The binder covered a patch of a RimJ/RimL family N-acetyltransferase from a Euryarchaeota archaeon, made up of a long loop near the N-terminus, neighbouring strands and the edges of nearby helices. A 91-residue helical minibinder, it met this surface with its third and fourth helices.

Target sequence: MLQCTGENVTESGDWRKDSGDSRPEPALGLLVSDDLEISVPVESDAEELFSVIDANRDYLREWLPWLDDILSIDDEKSMIRNFWNNGDDSVIYVIRLNGAIVGVVSLNWLDWNNRSFGLGYWVSEDWSGRGIATKSCSRLIDHCFSDLGLHRSVIEASVHNIPSRAIAEKLGMRLEGISKDREWLYDHFTDSVMYAITQPEWLGKVNDESALDP

Starting binder sequence: MKTIEEVIEKVEELMEEYEDDEEAIAFLEEIYELLEEIKEEAEESDEDVFDVVQKYLERIFKIANKYKKTVKPEVILLILREIRSIKKKKN

Structure prediction before any mutation:
């Protein structure tokens, strides 16, 4: 029996049981910098979000094949409404720069028992390469480690998705391995790289950056 | 599109509409107090109201998160939409 499924792992050391009646809730929104913030969309955001997706399909679909299935504003509205009604097994945040949606950062999955989470993201072509995804992920990692008591952050990317891998590397994540044929991408399998960082490693990284820049 | 005063007026209207819903009133009162703080800060600093709202966004979202399991989603979503209607004015 694997420890990640074992009953003896979840009964001890779980800070969640010391905090009161319930699991902490992921934030609905976080400030990243003076002009950059992330937030769970509201239903009225659906039109803008769909418009950004639709305008960037050719750029984004190289690595994000599920975008081909997002065909209407109503699909986005339904997803948003479902989150507000039902909860937080995954969480999608829109990235806003000066109030305008420029991308998404997400908790693709939350594993509360093992205190781990997976990150996803994309930024529109016009705003790519400017550190927006890195800053947004960094803020979300801070939240997950500091406020939610999670312990391990994961990014998975195709071995060939150089921009996504660069983000994980800039976040200081450790390359943990390559998963053979991990993803079916349109017409072929692609290998994926698993990147991870733990809360103590993240805290050490943040302290080093603060010490270098008074 | 909306001014901070118009958003505050909408909150006051909702307080009347939901006067018998204790949880909705508690939520709306917290939002009202925060919007009054934003208005005051914007007037004192001569900053664009949009920029002041940005400073308060995490507090706004914390309030929404506090109430999302006890207040009907349509009330929370409407308030968030109203706050998002405040746009940057200055060139």
């Amino acid at each position: 029996m694997l420890q990640c499924t074992g009953e003896n792992v979840t009964e001890s050391g779980d800070w969640r049981k010391d905090s009161g009646d319930s699991r902490p809730e992921p934030a609905l929104g976080l400030l990243v910098s003076d002009d950059l913030e992330i937030s769970v969309p509201v239903e009225s955001d659906a039109e803008e979000l769909f418009s950004v997706i639709d305008a960037n399909r050719d750029y984004l679909r190289e690595w994000l094949p599920w975008l081909d299935d997002i065909l209407s504003i109503d699909d986005e509205k339904s997803m948003i409404r479902n989150f507000w009604n039902n909860g937080d097994d995954s969480v999608i945040y829109v990235i806003r720069l000066n109030g305008a949606i420029v991308g998404v950062v997400s908790l693709n999955w939350l594993d509360w028992n093992n205190r781990s989470f997976g990150l996803g993201y994309w930024v529109s072509e016009d705003w790519s390469g400017r550190g927006i995804a890195t800053k947004s992920c960094s803020r979300l990692i801070d939240h997950c480690f500091s406020d939610l008591g999670l312990h391990r952050s994961v990014i998975e990317a195709s071995v060939h998705n150089i921009p996504s891998r660069a983000i994980a590397e800039k976040l200081g994540m450790r390359l943990e391995g390559i998963s053979k044929d991990r993803e079916w991408l349109y017409d072929h399998f692609t290998d994926s790289v698993m990147y991870a960082i733990t809360q103590p490693e993240w805290l050490g990284k943040v302290n080093d950056e603060s010490a270098l820049d008074p | 599109m909306k001014t901070i005063e118009e958003v505050i007026e909408k909150v006051e209207e909702l307080m009347e509409e939901y006067e018998d819903d204790e949880e909705a009133i508690a939520f709306l009162e917290e939002i009202y107090e925060l919007l009054e703080e934003i208005k005051e800060e914007a007037e004192e600093s001569d900053e664009d109201v949009f920029d002041v709202v940005q400073k308060y966004l995490e507090r706004i979202f914390k309030i929404a998160n506090k109430y999302k399991k006890t207040v009907k989603p349509e009330v929370i979503l409407l308030i968030l939409r109203e706050i998002r209607s405040i746009k940057k004015k200055k060139n």

All structures and outcomes here were computed rather than measured, with each effect inferred by comparing predicted interfaces. Each mutant was made from the best design up to that point, the parent sequence, and judged against it.

## Positions 61 and 81

The first mutant combined F to Y at position 61 with R to Q at position 81. The binder's F61, on helix 3, had packed against target L28, G29 and S39, and its R81, on helix 4, against target S44. Under these substitutions, predicted affinity rose, and both were kept.

Y61 retained the same neighbours, while Q81 added packing on target V42 and hydrogen bonds to the backbone of E43 and S44. An amide suits exposed backbone, although either substitution could have supplied the gain.

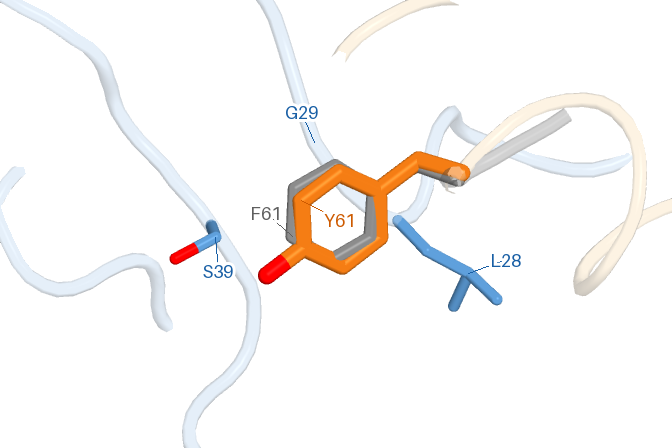
F to Y at position 61 beside target L28, G29 and S39, with the old side chain gray, the new one orange and target residues blue. In every panel, a dashed line is a polar contact in that particular model; the text follows the consensus of the predictions, so the two can differ.

## Positions 73 and 79

Next came P to K at position 73 and I to V at position 79. P73 had rested on target W84, whereas I79 had no steady target contact. Swapping these in gave a stronger predicted binder, which became the parent sequence.

The pose shifted. K73 lay against target L28, V79 still made no steady contact, and Y61 now packed on target L30 and E37 and hydrogen-bonded to the latter. This reseating may have outweighed contacts lost by the binder's L57 and E58.

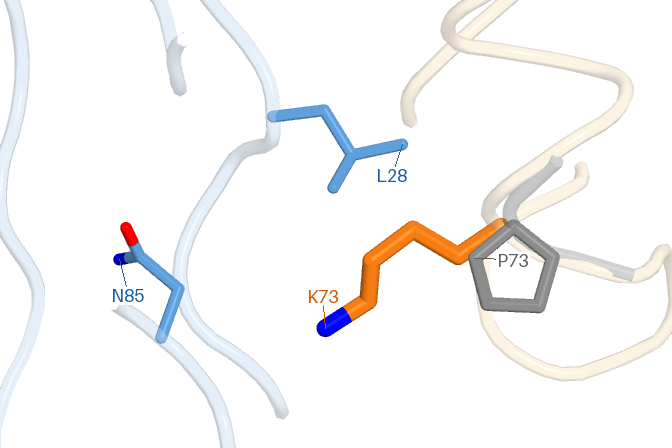
P to K at position 73 near target L28 and N85, with the old binder laid onto the new pose.

## Position 31

This mutant carried I to M at position 31, a helix 2 site without steady target contact. The substitution was predicted to favor binding and was carried forward.

M31 made no steady contact either, but the binder's L57 regained target E37 and K73 reached target W84. The effect was presumably indirect, perhaps through packing between the binder's helices.

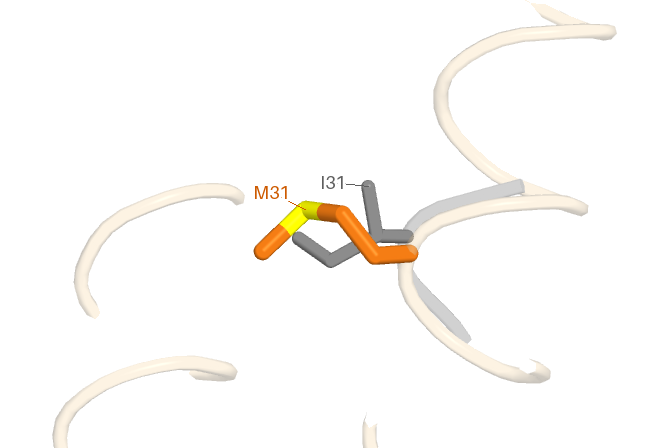
I to M at position 31, with no target residue close enough to be drawn.

## Positions 68 and 84

K to Y at position 68 was paired with R to D at position 84. K68 had lain along the target loop from E25 to L28, and the binder's R84 had hydrogen-bonded to target S39 and packed on R96 despite their like charges. Owing to these substitutions, the modelled complex weakened greatly, and both were dropped.

Y68 touched only E25 and L28. D84 formed a salt bridge with target R96 and a hydrogen bond to S44, but lost S39 and sat near the acidic D45. Y61 also lost its packing on L30 and E37, so the new charge pair apparently could not offset the wider disruption.

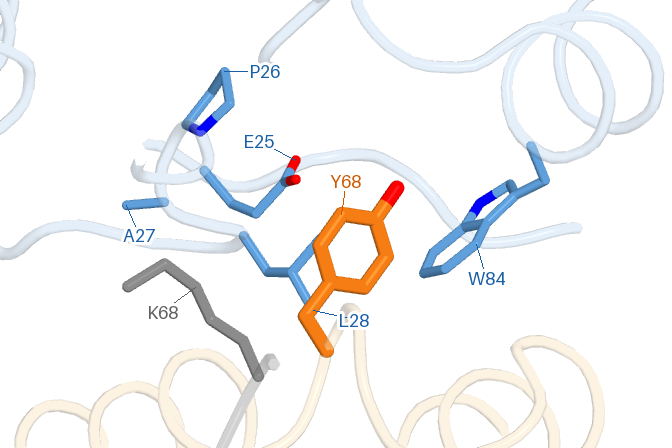
K to Y at position 68 with target E25, P26, A27, L28 and W84.

## Positions 58 and 77

Here the substitutions were E to Y at position 58 and L to Y at position 77. E58 had packed on target L31, and L77 on target V42 and W84. This mutant was a far weaker predicted binder than the parent sequence and was set aside.

Y58 found no steady partner. Y77 kept its neighbours and added hydrogen bonds to target E43, yet Y61 lost L30 and E37. The larger rings may have pushed helix 3 out of its seat.

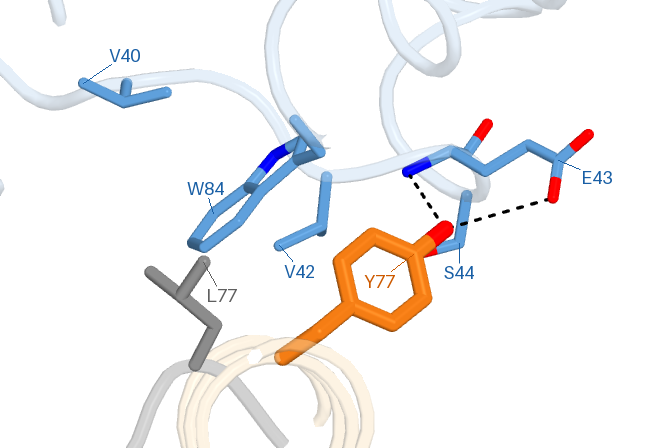
L to Y at position 77 among target V40, V42, E43, S44 and W84.

## Positions 50 and 65

F to Y at position 50 came with N to S at position 65. F50 had only grazed target N98 and G99, while N65 had packed on A27 and hydrogen-bonded to the backbone of L28 and G29. By prediction, the pair left the binder holding the target much less tightly, and neither was kept.

Y50 gained a hydrogen bond to the G99 backbone, but S65 merely brushed P26 and L28. The pose shifted, and Y61 again left L30 and E37. Serine was plausibly too short to replace the amide's backbone bonds.

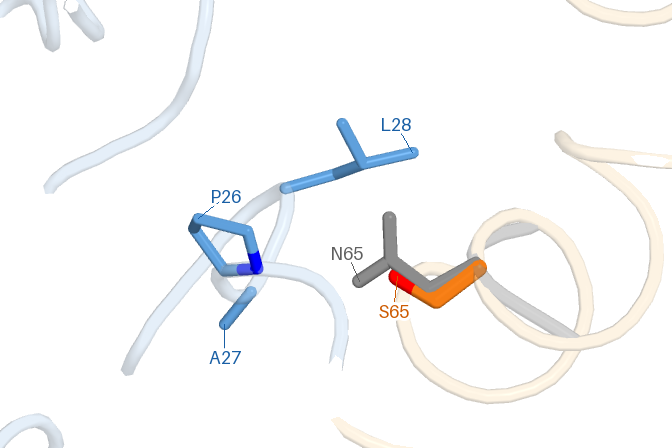
N to S at position 65 near target P26, A27 and L28, with the old binder laid onto the new pose.

## Position 74

E to S at position 74 altered a helix 4 residue with no steady target contact. Under this substitution, computed affinity hardly moved, and the parent sequence stood.

S74 found no partner either, suggesting that the charge here mattered little.

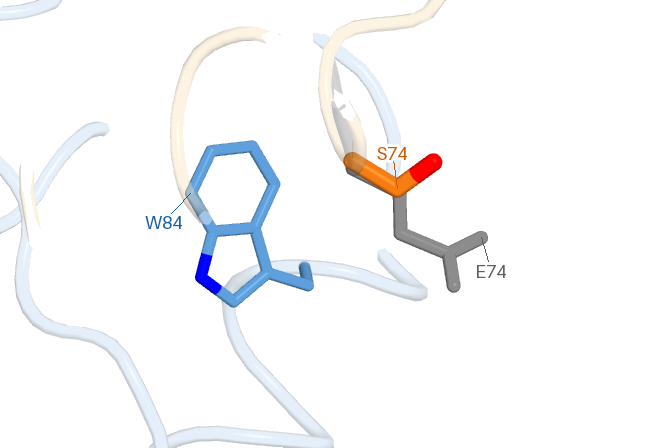
E to S at position 74 near target W84.

## Positions 57 and 68

This mutant joined L to A at position 57 with K to F at position 68. L57 had packed on target L31 and E37, and K68 along the loop from E25 to L28. With these swapped in, the binder was predicted to be far weaker and was discarded.

No reliable binding arrangement emerged, so new contacts could not be read. Lost leucine packing and a rigid ring against the loop were both possible causes.

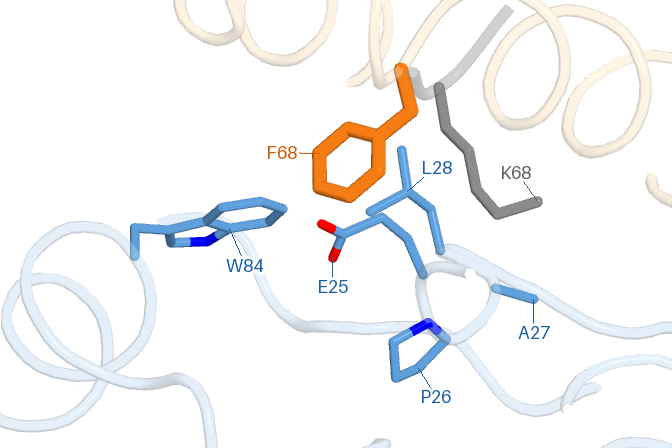
K to F at position 68 with target E25, P26, A27, L28 and W84.

## Positions 69 and 77

K to Y at position 69 accompanied L to V at position 77. K69, in a binder loop, had hydrogen-bonded to target S22 and the R23 backbone and packed on E25; L77 had lain against V42 and W84. These interface substitutions strongly disfavored binding in the prediction and were not retained.

Y69 packed on P24 and E25 without the hydrogen bonds, while V77 kept both neighbours. Losing those bonds may have cost binding, as might valine's smaller size and poorer fit to a helix.

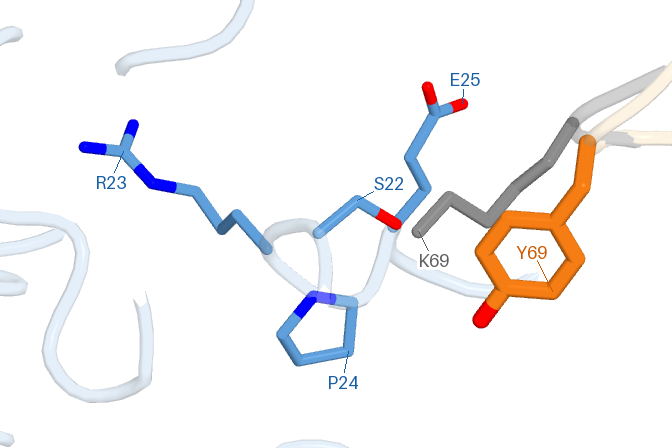
K to Y at position 69 beside target S22, R23, P24 and E25.

## Positions 61 and 77

Y to F at position 61 was tried with L to F at position 77. Y61 had packed on target G29, L30, E37 and S39 and hydrogen-bonded to E37; L77 had touched V42 and W84. With this pair, the computed complex weakened, so the parent sequence remained.

F61 kept the packing but lacked the hydroxyl for E37. F77 spread onto target L28 and V40, while K73 lost W84. The missing hydrogen bond and crowding around W84 could each have contributed.

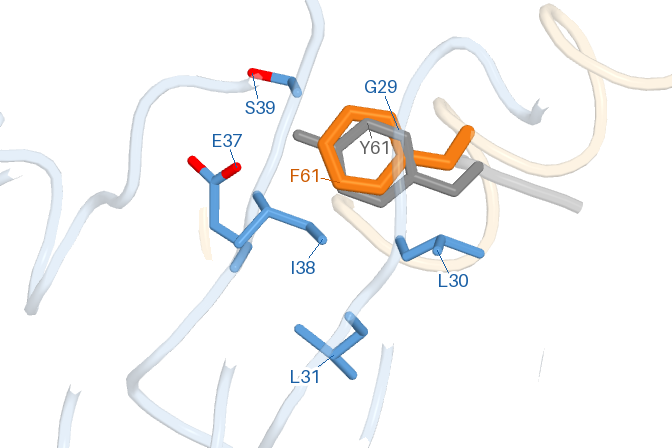
Y to F at position 61 with target G29, L30, L31, E37, I38 and S39.

## Position 50

F to H at position 50 replaced a ring in light contact with target N98 and G99. The mutant was a weaker predicted binder than the parent sequence and was dropped.

H50 only skimmed N98, and K73 lost a salt bridge it had been making with target E25. The slim contacts at position 50 did not explain this result.

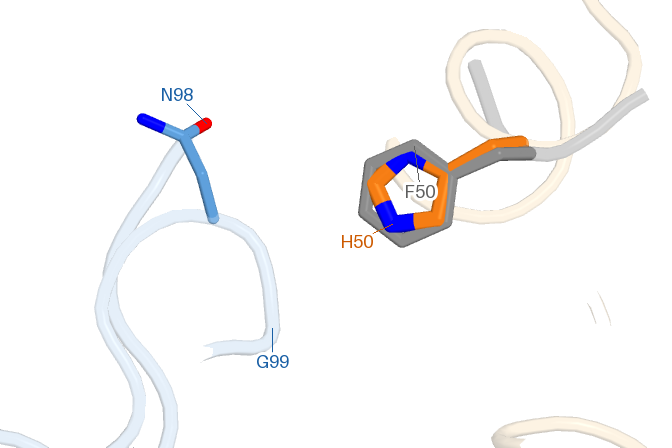
F to H at position 50 near target N98 and G99.

## Position 68

K to A at position 68 cut back the side chain that ran along target E25, P26, A27 and L28. This was expected to leave binding about as tight as before, and it was not adopted.

A68 touched only L28, while K69 gained a hydrogen bond to the target S22 backbone. The lysine's packing therefore seemed dispensable, so the earlier aromatic mutants probably suffered from added bulk or from their accompanying substitutions.

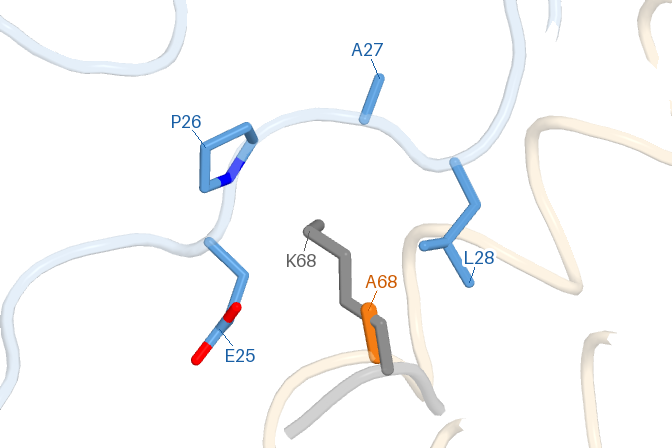
K to A at position 68 beside target E25, P26, A27 and L28.

## Positions 57 and 58

L to M at position 57 was combined with E to Q at position 58. Both original residues had packed on target L31, and L57 also on E37. Under these substitutions, predicted affinity fell sharply, and both were abandoned.

Q58 stayed on L31, but M57 lost it and scarcely reached E37, while K73 lost target E25 and L28. Leucine's branched shape may have mattered, although the removed charge could not be excluded.

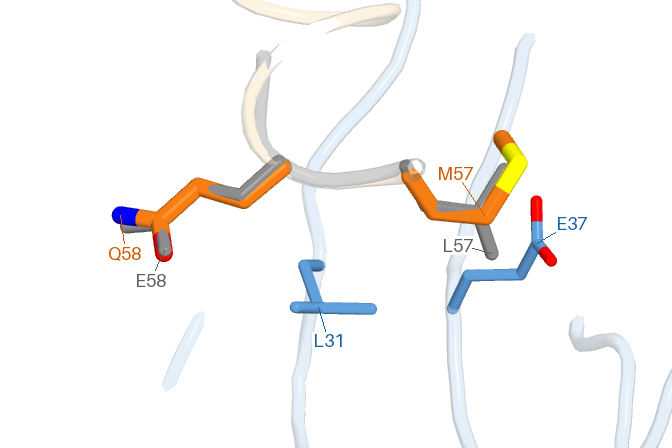
L to M at position 57 and E to Q at position 58 with target L31 and E37.

## Position 81

Q to T at position 81 shortened a residue that packed on target V42 and hydrogen-bonded to S44. With threonine swapped in, predicted binding was much like that of the parent sequence, which was retained.

T81 made only glancing contact with both, implying that the glutamine's hydrogen bond was not essential.

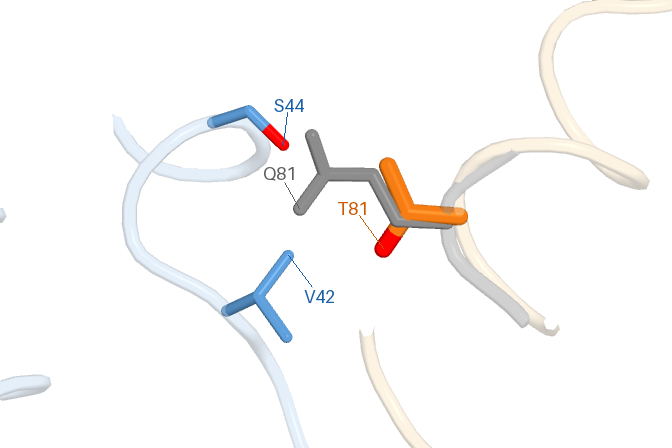
Q to T at position 81 near target V42 and S44.

## Positions 73 and 84

K to F at position 73 came with R to L at position 84. K73 had formed a salt bridge with target E25 and packed on L28 and W84; the binder's R84 had engaged target S39 and R96. Together the substitutions were predicted to disfavor binding, and neither was kept.

The pose shifted, putting F73 against the target's R81, W84 and N85, and L84 on V42. E58 gained contacts, including a salt bridge with target R139, but Y61 lost L30 and E37. The polar contacts of the replaced residues may have helped hold the earlier pose.

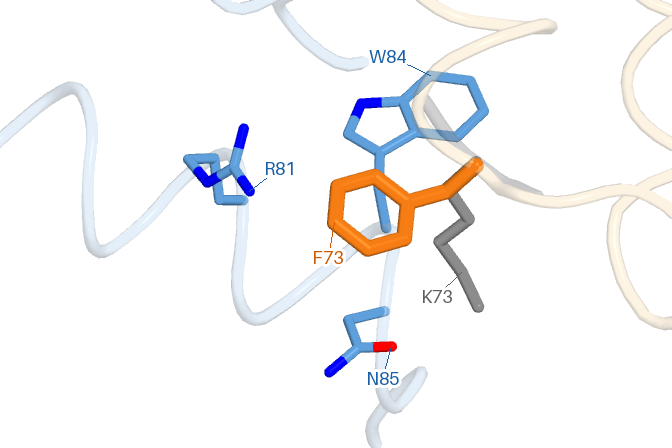
K to F at position 73 with target R81, W84 and N85, the old binder laid onto the new pose.

## Positions 61 and 68

Y to Q at position 61 was paired with K to Y at position 68. Y61 had covered target G29, L30, E37 and S39, and K68 the loop from E25 to L28. Owing to these substitutions, the modelled complex weakened markedly, and the parent sequence stayed.

The binder could not be placed with confidence. Glutamine can hydrogen-bond but lacks the ring's broad packing face, a plausible cause that could not be separated from the bulk of Y68.

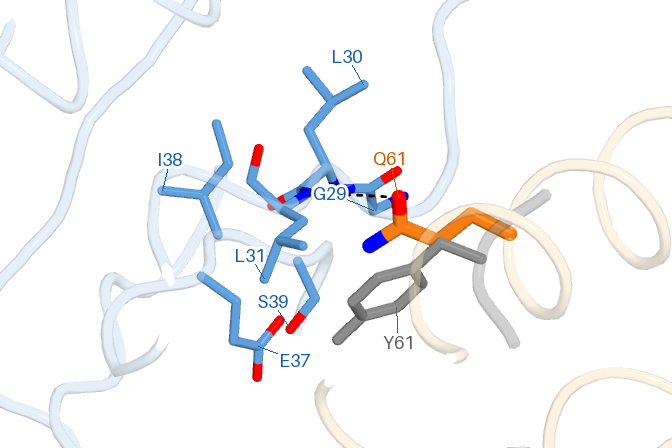
Y to Q at position 61 with target G29, L30, L31, E37, I38 and S39.

## What the target asked of a binder

The best design was the third mutant, carrying I to M at position 31, F to Y at 61, P to K at 73, I to V at 79 and R to Q at 81. Its interface was confidently modelled, and its predicted binding was far better than the starting binder's.

Final binder sequence: MKTIEEVIEKVEELMEEYEDDEEAIAFLEEMYELLEEIKEEAEESDEDVFDVVQKYLERIYKIANKYKKTVKKEVILLVLQEIRSIKKKKN

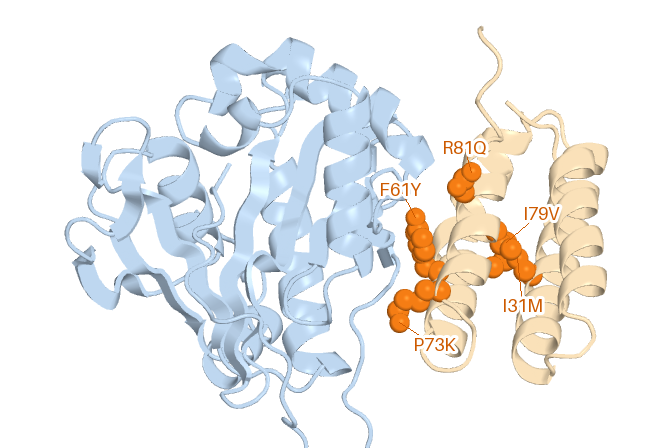
The whole final complex, with the target pale blue, the binder pale orange and side chains that differ from the start as orange spheres.

The predictions favored a tyrosine at binder position 61, its ring on target G29, L30 and S39 and its hydroxyl at E37, with L57 and E58 against L31. Along the target loop, they favored an amide at 65 for the backbone and lysines at 69 and 73 for S22, R23 and E25. On helix 4, they favored leucine at 77 against V42 and W84, and arginine at 84 reaching S39. These preferences came from paired substitutions and remained tentative.

Single substitutions favored methionine at 31 and phenylalanine over histidine at 50, while 68, 74 and 81 tolerated smaller side chains. The predictions argued against aromatics at 68 and 77, though these were never tested alone, and against gaining peripheral contacts at the expense of Y61's hold on target L30 and E37.